Designing a minibinder against a bacterial N-acetyltransferase

The target is bacterial 2,3,4,5-tetrahydropyridine-2,6-dicarboxylate N-acetyltransferase.

Target sequence: MPLYTLDGLAPSLAEGDCWVAPDATLIGKIVLEAGSSVWFGSVLRGDNEEIRIGPNSNVQDVCVLHTDMGYPLVIGANCTVGHRAMLHGCIIGDNSLIGMGATLLNGAKIGRNCLIGAGALIPEGKEIPDNSLVMGMPGKVVREIDAAAAERMRLTAEGYVRNWKRFRDGLKPI

Starting binder: SRLERGAQAALEAPLEMDDENEFFEMVIYLLGKYGVEDLEDHEEFGSLFVDLLKENGIDEKTVNFYKSFFGV

In silico complex, binder last:
Amino acid sequence: MPLYTLDGLAPSLAEGDCWVAPDATLIGKIVLEAGSSVWFGSVLRGDNEEIRIGPNSNVQDVCVLHTDMGYPLVIGANCTVGHRAMLHGCIIGDNSLIGMGATLLNGAKIGRNCLIGAGALIPEGKEIPDNSLVMGMPGKVVREIDAAAAERMRLTAEGYVRNWKRFRDGLKPI
Amino acid sequence: SRLERGAQAALEAPLEMDDENEFFEMVIYLLGKYGVEDLEDHEEFGSLFVDLLKENGIDEKTVNFYKSFFGV
């Protein structure tokens, strides 16, 4: 498995109820809650503050998750973190979708039901209110996320829960 | 225009998709790919995309979802 202890600290996984791709790398202070998944090539380096992945949340391929002291990384429930996202010491509220290639820096705080556009940059300390659509570099709130879009994002996360079970059961080396 | 190319690309991919959630994810990806960075681009992309959905006979529920999402 791609899990490493560092200084006697090891990743804590919800046994039998989460999934880590064979080539992902998880080091030290990592918590994977029930239903969560970490996909191919992602690196979660928990050598400073804790990295926590909330229930049913997915960290898609080739993401980089890291922290500085004083800046834990917390992903809430039912979140989707798109391919190649860079998350550094940020807090992400429940049911939020981080678009592929987005960058969230230390102290950034994303509310519940937010959609961070692909490639967006959320600067250090920036706070994004609940139900926000954010685009650009630097990221700006461009409109609200309504209930229908929030439900669609919840269903996206739910779909990844089904998908990691498919990969757990069906992925075989040749 | 880049926004027209993006709207057309979004439609071409989704016509082969069975999962509404995968379709939504692709639309979000294409907004980033084609440089939709502000409200004006978002609404312009949305208007073009919704027109293409209607032209291609996409069901009214789906059309209405994207009209609301893009504010058009």
């Amino acid at each position: 498995m791609p899990l490493y202890t560092l200084d006697g600290l090891a990743p804590s996984l919800a046994e039998g109820d989460c999934w880590v791709a064979p080539d992902a790398t998880l080091i030290g202070k990592i918590v994977l809650e029930a239903g969560s998944s970490v996909w191919f090539g992602s690196v979660l380096r928990g050598d400073n503050e804790e990295i926590r992945i909330g229930p049913n949340s997915n960290v898609q391929d080739v993401c980089v998750l890291h922290t500085d002291m004083g800046y834990p990384l917390v992903i809430g429930a039912n979140c989707t973190v798109g391919h190649r996202a860079m998350l550094h010491g940020c807090i992400i509220g429940d049911n939020s979708l981080i678009g592929m290639g987005a960058t969230l820096l230390n102290g950034a705080k994303i509310g519940r039901n937010c959609l961070i556009g692909a490639g967006a940059l959320i600067p250090e300390g920036k706070e994004i209110p609940d139900n926000s659509l954010v685009m650009g570099m630097p990221g700006k709130v461009v409109r609200e996320i309504d209930a229908a879009a929030a439900e669609r994002m919840r269903l996206t996360a739910e779909g990844y829960v089904r998908n990691w079970k498919r990969f757990r059961d069906g992925l075989k080396p040749i | 225009s880049r926004l027209e190319r993006g709207a057309q690309a979004a439609l071409e991919a989704p016509l082969e998709m069975d999962d509404e959630n995968e379709f939504f994810e692709m639309v979000i990806y294409l907004l980033g790919k084609y440089g939709v960075e502000d409200l004006e681009d978002h609404e312009e992309f949305g208007s073009l995309f919704v027109d293409l959905l209607k032209e291609n006979g996409i069901d009214e529920k789906t059309v209405n979802f994207y009209k609301s999402f893009f504010g058009v």

All structures and binding changes here are computed predictions, not measurements.

1. Phe24Gln/Ser68His in the binder: keep or toss? Toss; predicted binding worsens. In the starting design, Phe24 rests against target Leu115 and Arg152, and Ser68 hydrogen-bonds to target Asp146. The variant cannot be placed reliably on the target. Losing either the aromatic ring or the small hydroxyl side chain could be responsible.

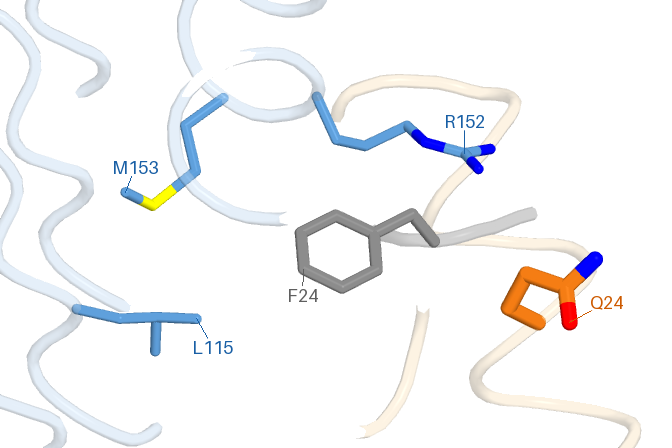
Phe24Gln overlaid on the earlier pose, with the old side chain gray, the new one orange, and target Leu115, Arg152 and Met153 blue. Dashes in these pictures mark polar contacts in a single prediction; a bond that most other predictions lack is treated as absent in the text.

2. Does Phe65Asn/Phe70Arg reduce binding? Yes, it is predicted to, so the starting design remains the running best. Phe65, on binder helix 4, covers target Ala148, Ala149 and Arg152, while Phe70 only grazes target Arg143. No dependable pose emerges. A small polar asparagine probably suits the alanine patch poorly, though Arg70 may contribute.

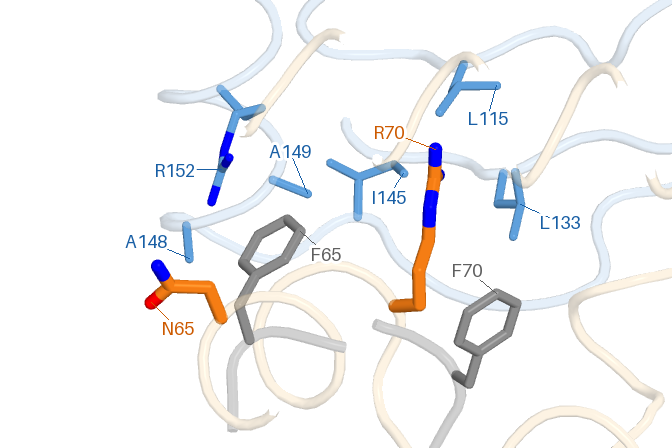
Phe65Asn/Phe70Arg overlaid on the earlier pose, with target residues including Ala148, Ala149 and Arg152.

3. How would Asn21Ser/Asp38Asn change the interaction? It would be expected to strengthen it, and this becomes the running best. On binder helix 2, Asn21 contacts target Leu155 and Thr156; serine keeps only Leu155. Loop residue 38 shifts its faint contact from target Val142 to Met135, and binder Phe24 stops packing against target Leu115. These contacts do not explain the gain.

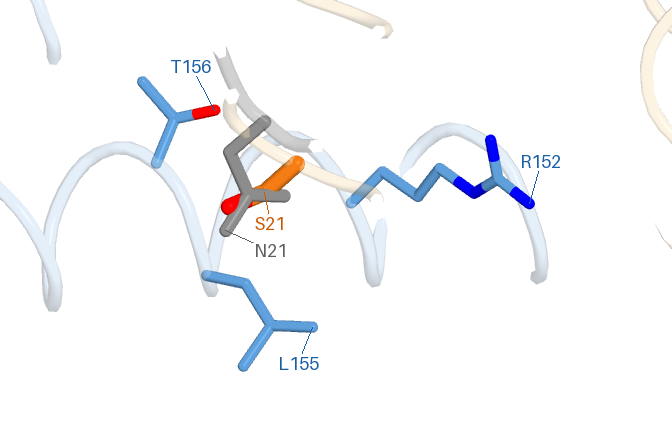
Asn21Ser with target Arg152, Leu155 and Thr156.

4. Is Asn38Asp/His42Phe favourable or unfavourable for binding? Neither; it looks neutral in the prediction and is not carried forward. His42, on binder helix 3, lies against target Leu133 and Met135, and phenylalanine adds target Arg143. Asp38 again brushes target Val142, and binder Leu31 gains target Met135. Either ring seems acceptable at position 42.

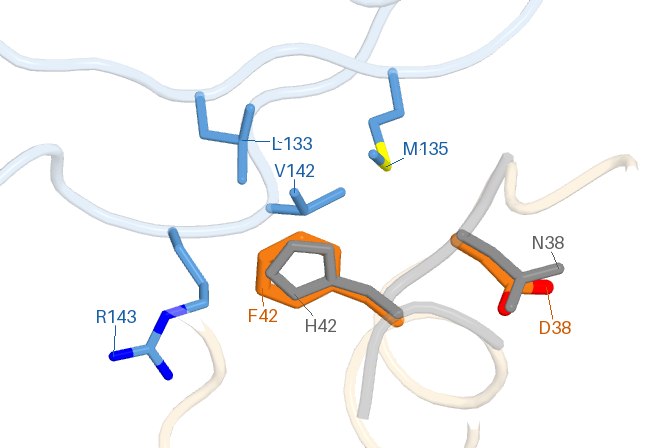
His42Phe/Asn38Asp with target Leu133, Met135, Val142 and Arg143.

5. What does Glu20Arg/Val36Leu do to binding? It sharply erodes predicted binding and is dropped. Binder Glu20 forms a salt bridge with target Arg152, and loop residue Val36 sits against target Met135. The variant has no reliable pose. Arg20 may repel the target arginine, or the larger leucine may crowd the methionine.

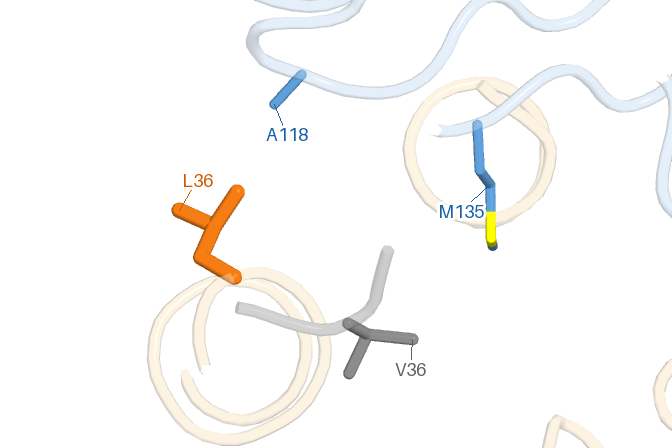
Val36Leu overlaid on the earlier pose, with target Ala118 and Met135.

6. Should Phe65Tyr go into affinity maturation? No; it seems to undermine modelled binding severely. Phe65 fits against target Ala148, Ala149 and Arg152, and with just a hydroxyl added the binder no longer docks convincingly. This single mutation suggests a snug site with no room or hydrogen-bond partner for a polar tip.

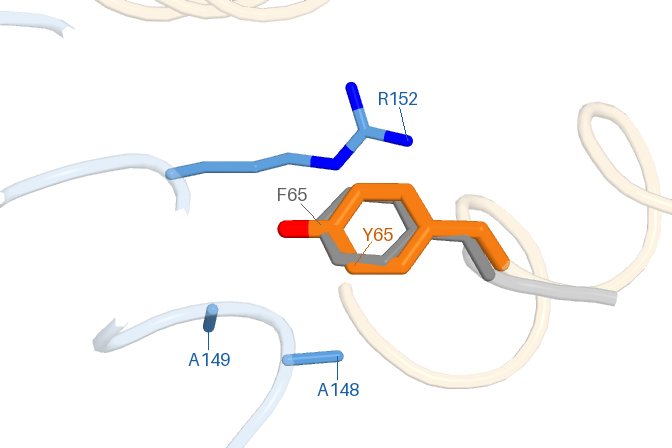
Phe65Tyr with target Ala148, Ala149 and Arg152.

7. Glu25Met/Gly35Arg: keep or toss? Keep; predicted binding improves, giving a new running best. Glu25, on binder helix 2, only skims target Gln60, Thr156 and Tyr160, whereas methionine settles against target Leu97 and Thr156. Loop residue 35 makes no lasting target contact before or after. The new hydrophobic packing is the likelier cause, although the mutations are not tested separately.

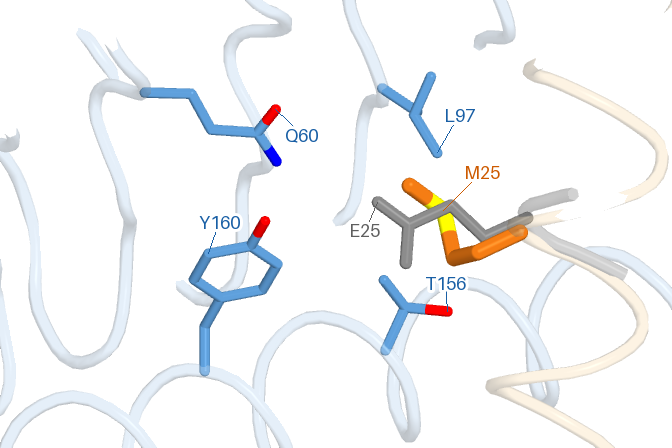
Glu25Met with target Gln60, Leu97, Thr156 and Tyr160.

8. Does Met25His/Phe70Trp reduce binding? Yes, greatly in the prediction, so the running best stands. His25 retains target Leu97 but loses Thr156. Trp70, like phenylalanine, hardly reaches target Arg143, and binder Leu39 loses its packing against that arginine. A stiffer, more polar residue at 25 may fit poorly, or the bulkier Trp70 may disturb its neighbours.

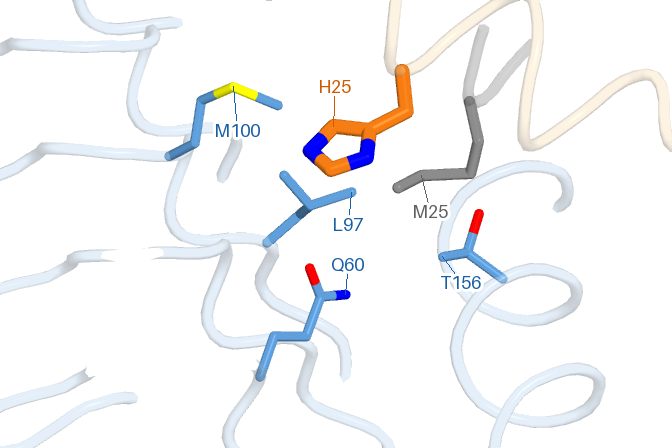
Met25His with target Gln60, Leu97, Met100 and Thr156.

9. How would Glu20Pro change the interaction? It is predicted to strengthen it, and Pro20 joins the running best. Glutamate's packing and salt bridge with target Arg152 give way to a glancing contact, so the contacts do not account for the gain. Proline may steady the backbone in this early part of helix 2. The salt bridge appears dispensable.

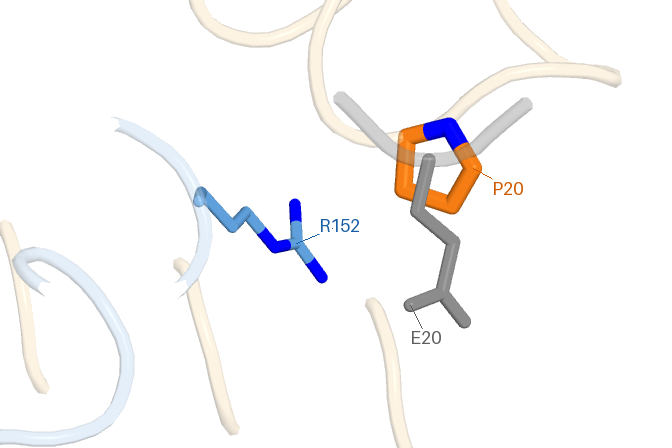
Glu20Pro with target Arg152.

10. Is Ile28Ser favourable or unfavourable for binding? Strongly unfavourable as modelled, and it is discarded. Ile28, on binder helix 2, presses against target Leu115, which serine scarcely reaches. Binder Phe24 regains that leucine, but binder Val36 loses target Met135. Position 28 appears to need hydrophobic bulk.

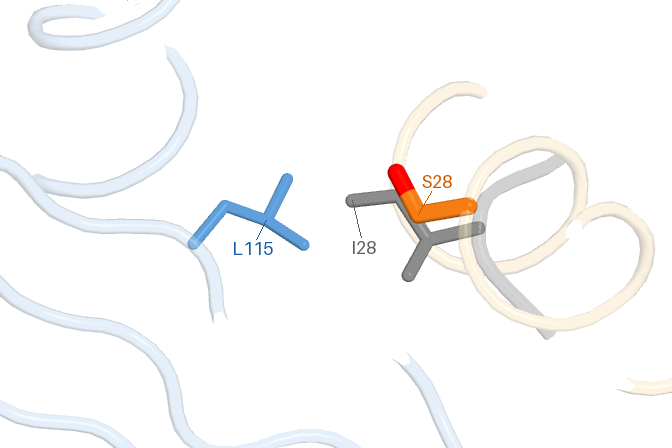
Ile28Ser with target Leu115.

11. What does Glu37Trp/His42Glu do to binding? It erodes computed binding badly, leaving the running best unchanged. In the binder loop, Trp37 covers target Met135 and Gly136, which glutamate only grazed. Glu42 forms a salt bridge with target Arg143 but gives up histidine's packing against target Leu133 and Met135. Binder Pro20 and Ser21 gain contacts, while Val36 loses target Met135 and Ser68 loses a backbone hydrogen bond to target Arg143. The new contacts seem not to repay those lost, and either mutation could be at fault.

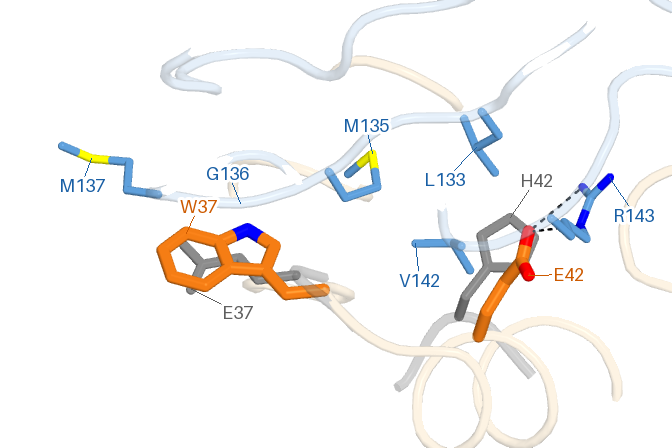
His42Glu/Glu37Trp with target residues including Leu133, Met135, Gly136 and Arg143.

12. Should Pro20Ala/Ser21Asn go into affinity maturation? No; it seems to undermine predicted binding. Residue 20 stays in light contact with target Arg152. Ser21 now lies against target Arg152 and Leu155, and asparagine keeps only the leucine. Lost proline rigidity or a poorer fit at 21 would each agree with the earlier variants.

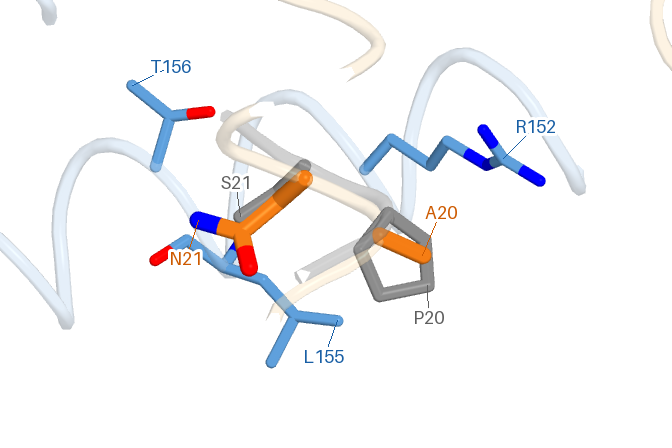
Ser21Asn/Pro20Ala with target Arg152, Leu155 and Thr156.

13. Asn38Leu/Phe69Leu: keep or toss? Toss; predicted binding worsens greatly. Phe69, on binder helix 4, meets target Leu115 and makes a backbone hydrogen bond to target Arg143, while Asn38 merely brushes target Met135 and Val142. The variant's placement is uncertain. Leucine may not fill the ring's space at 69, though an effect from Leu38 cannot be excluded.

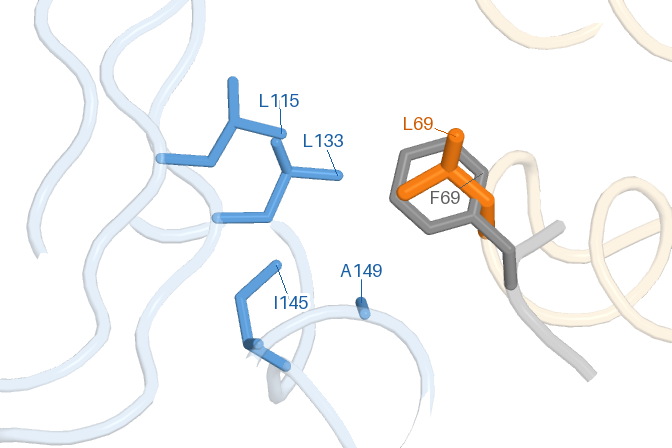
Phe69Leu with target Leu115, Leu133, Ile145 and Ala149.

14. Does Phe23Ala/Phe70His reduce binding? No, it is predicted to increase it, and both mutations enter the running best. Residue 23, on helix 2, has no persistent target contact in either form, and residue 70 still only grazes target Arg143. Binder Phe69, however, gains packing against target Leu133. The benefit may be indirect, with smaller side chains letting that ring settle.

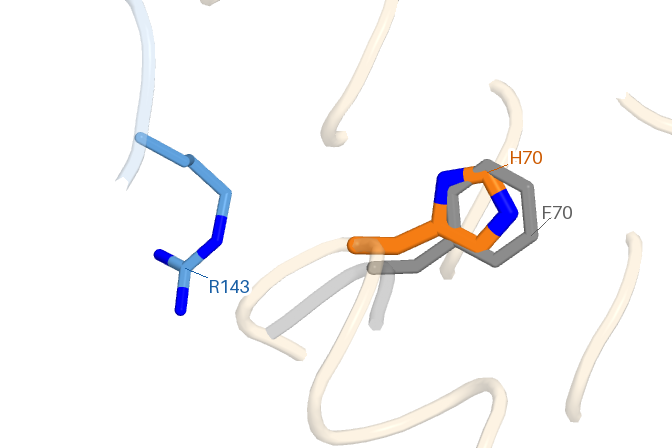
Phe70His with target Arg143.

15. How would Met25Ala/Leu39Phe change the interaction? It would be expected to weaken it severely, so it is rejected. Binder Met25 contacts target Leu97 and Thr156, and Leu39, on helix 3, contacts target Val142. No trustworthy pose remains. Alanine may be too short for its site, or phenylalanine too bulky for its own.

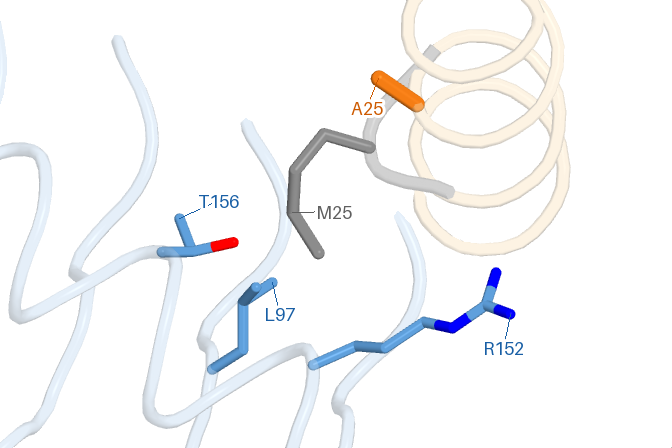
Met25Ala overlaid on the earlier pose, with target Leu97, Arg152 and Thr156.

The best design overall is variant 14, carrying Glu20Pro/Asn21Ser/Phe23Ala/Glu25Met/Gly35Arg/Asp38Asn/Phe70His. It is predicted to bind far better than the start, with a confidently modelled interface.

Final binder: SRLERGAQAALEAPLEMDDPSEAFMMVIYLLGKYRVENLEDHEEFGSLFVDLLKENGIDEKTVNFYKSFHGV

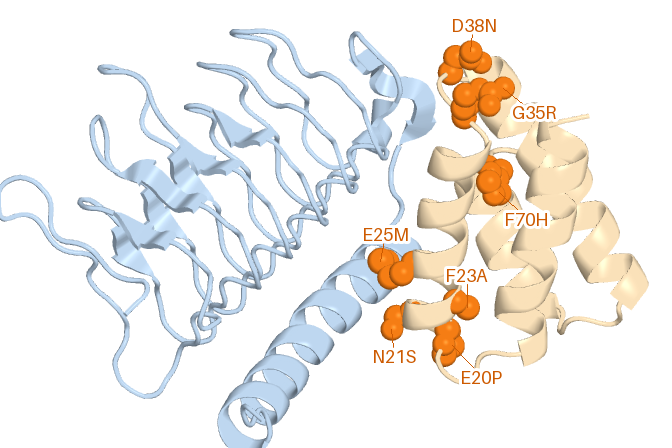
The final complex, with the target pale blue, the binder pale orange, and side chains that differ from the start as orange spheres.

Against this target, the predictions favour a closely fitted, mostly hydrophobic face. The clearest evidence, from single mutations, is for binder Phe65 against target Ala148, Ala149 and Arg152, and binder Ile28 against target Leu115. Paired mutations also suggest keeping a long nonpolar Met25 for target Leu97 and Thr156, an aromatic Phe24 for target Ala149 and Arg152, an aromatic Phe69 for target Leu115 and Leu133, and a ring at 42 for target Leu133, Met135 and Arg143. Binder Tyr29, Val36 and Leu39 complete the packing against target Met100, Met135 and Val142, respectively, while binder Ser68 hydrogen-bonds to target Asp146 and Arg143.

Beside target Arg152, the predictions prefer proline at binder position 20 to a salt-bridging glutamate, and probably a small serine at 21. They disfavour a hydroxyl on the ring at 65 and a small polar residue at 28. More tentatively, they discourage shortening Met25, placing a positive charge at 20, and trading ring packing at 42 for a salt bridge.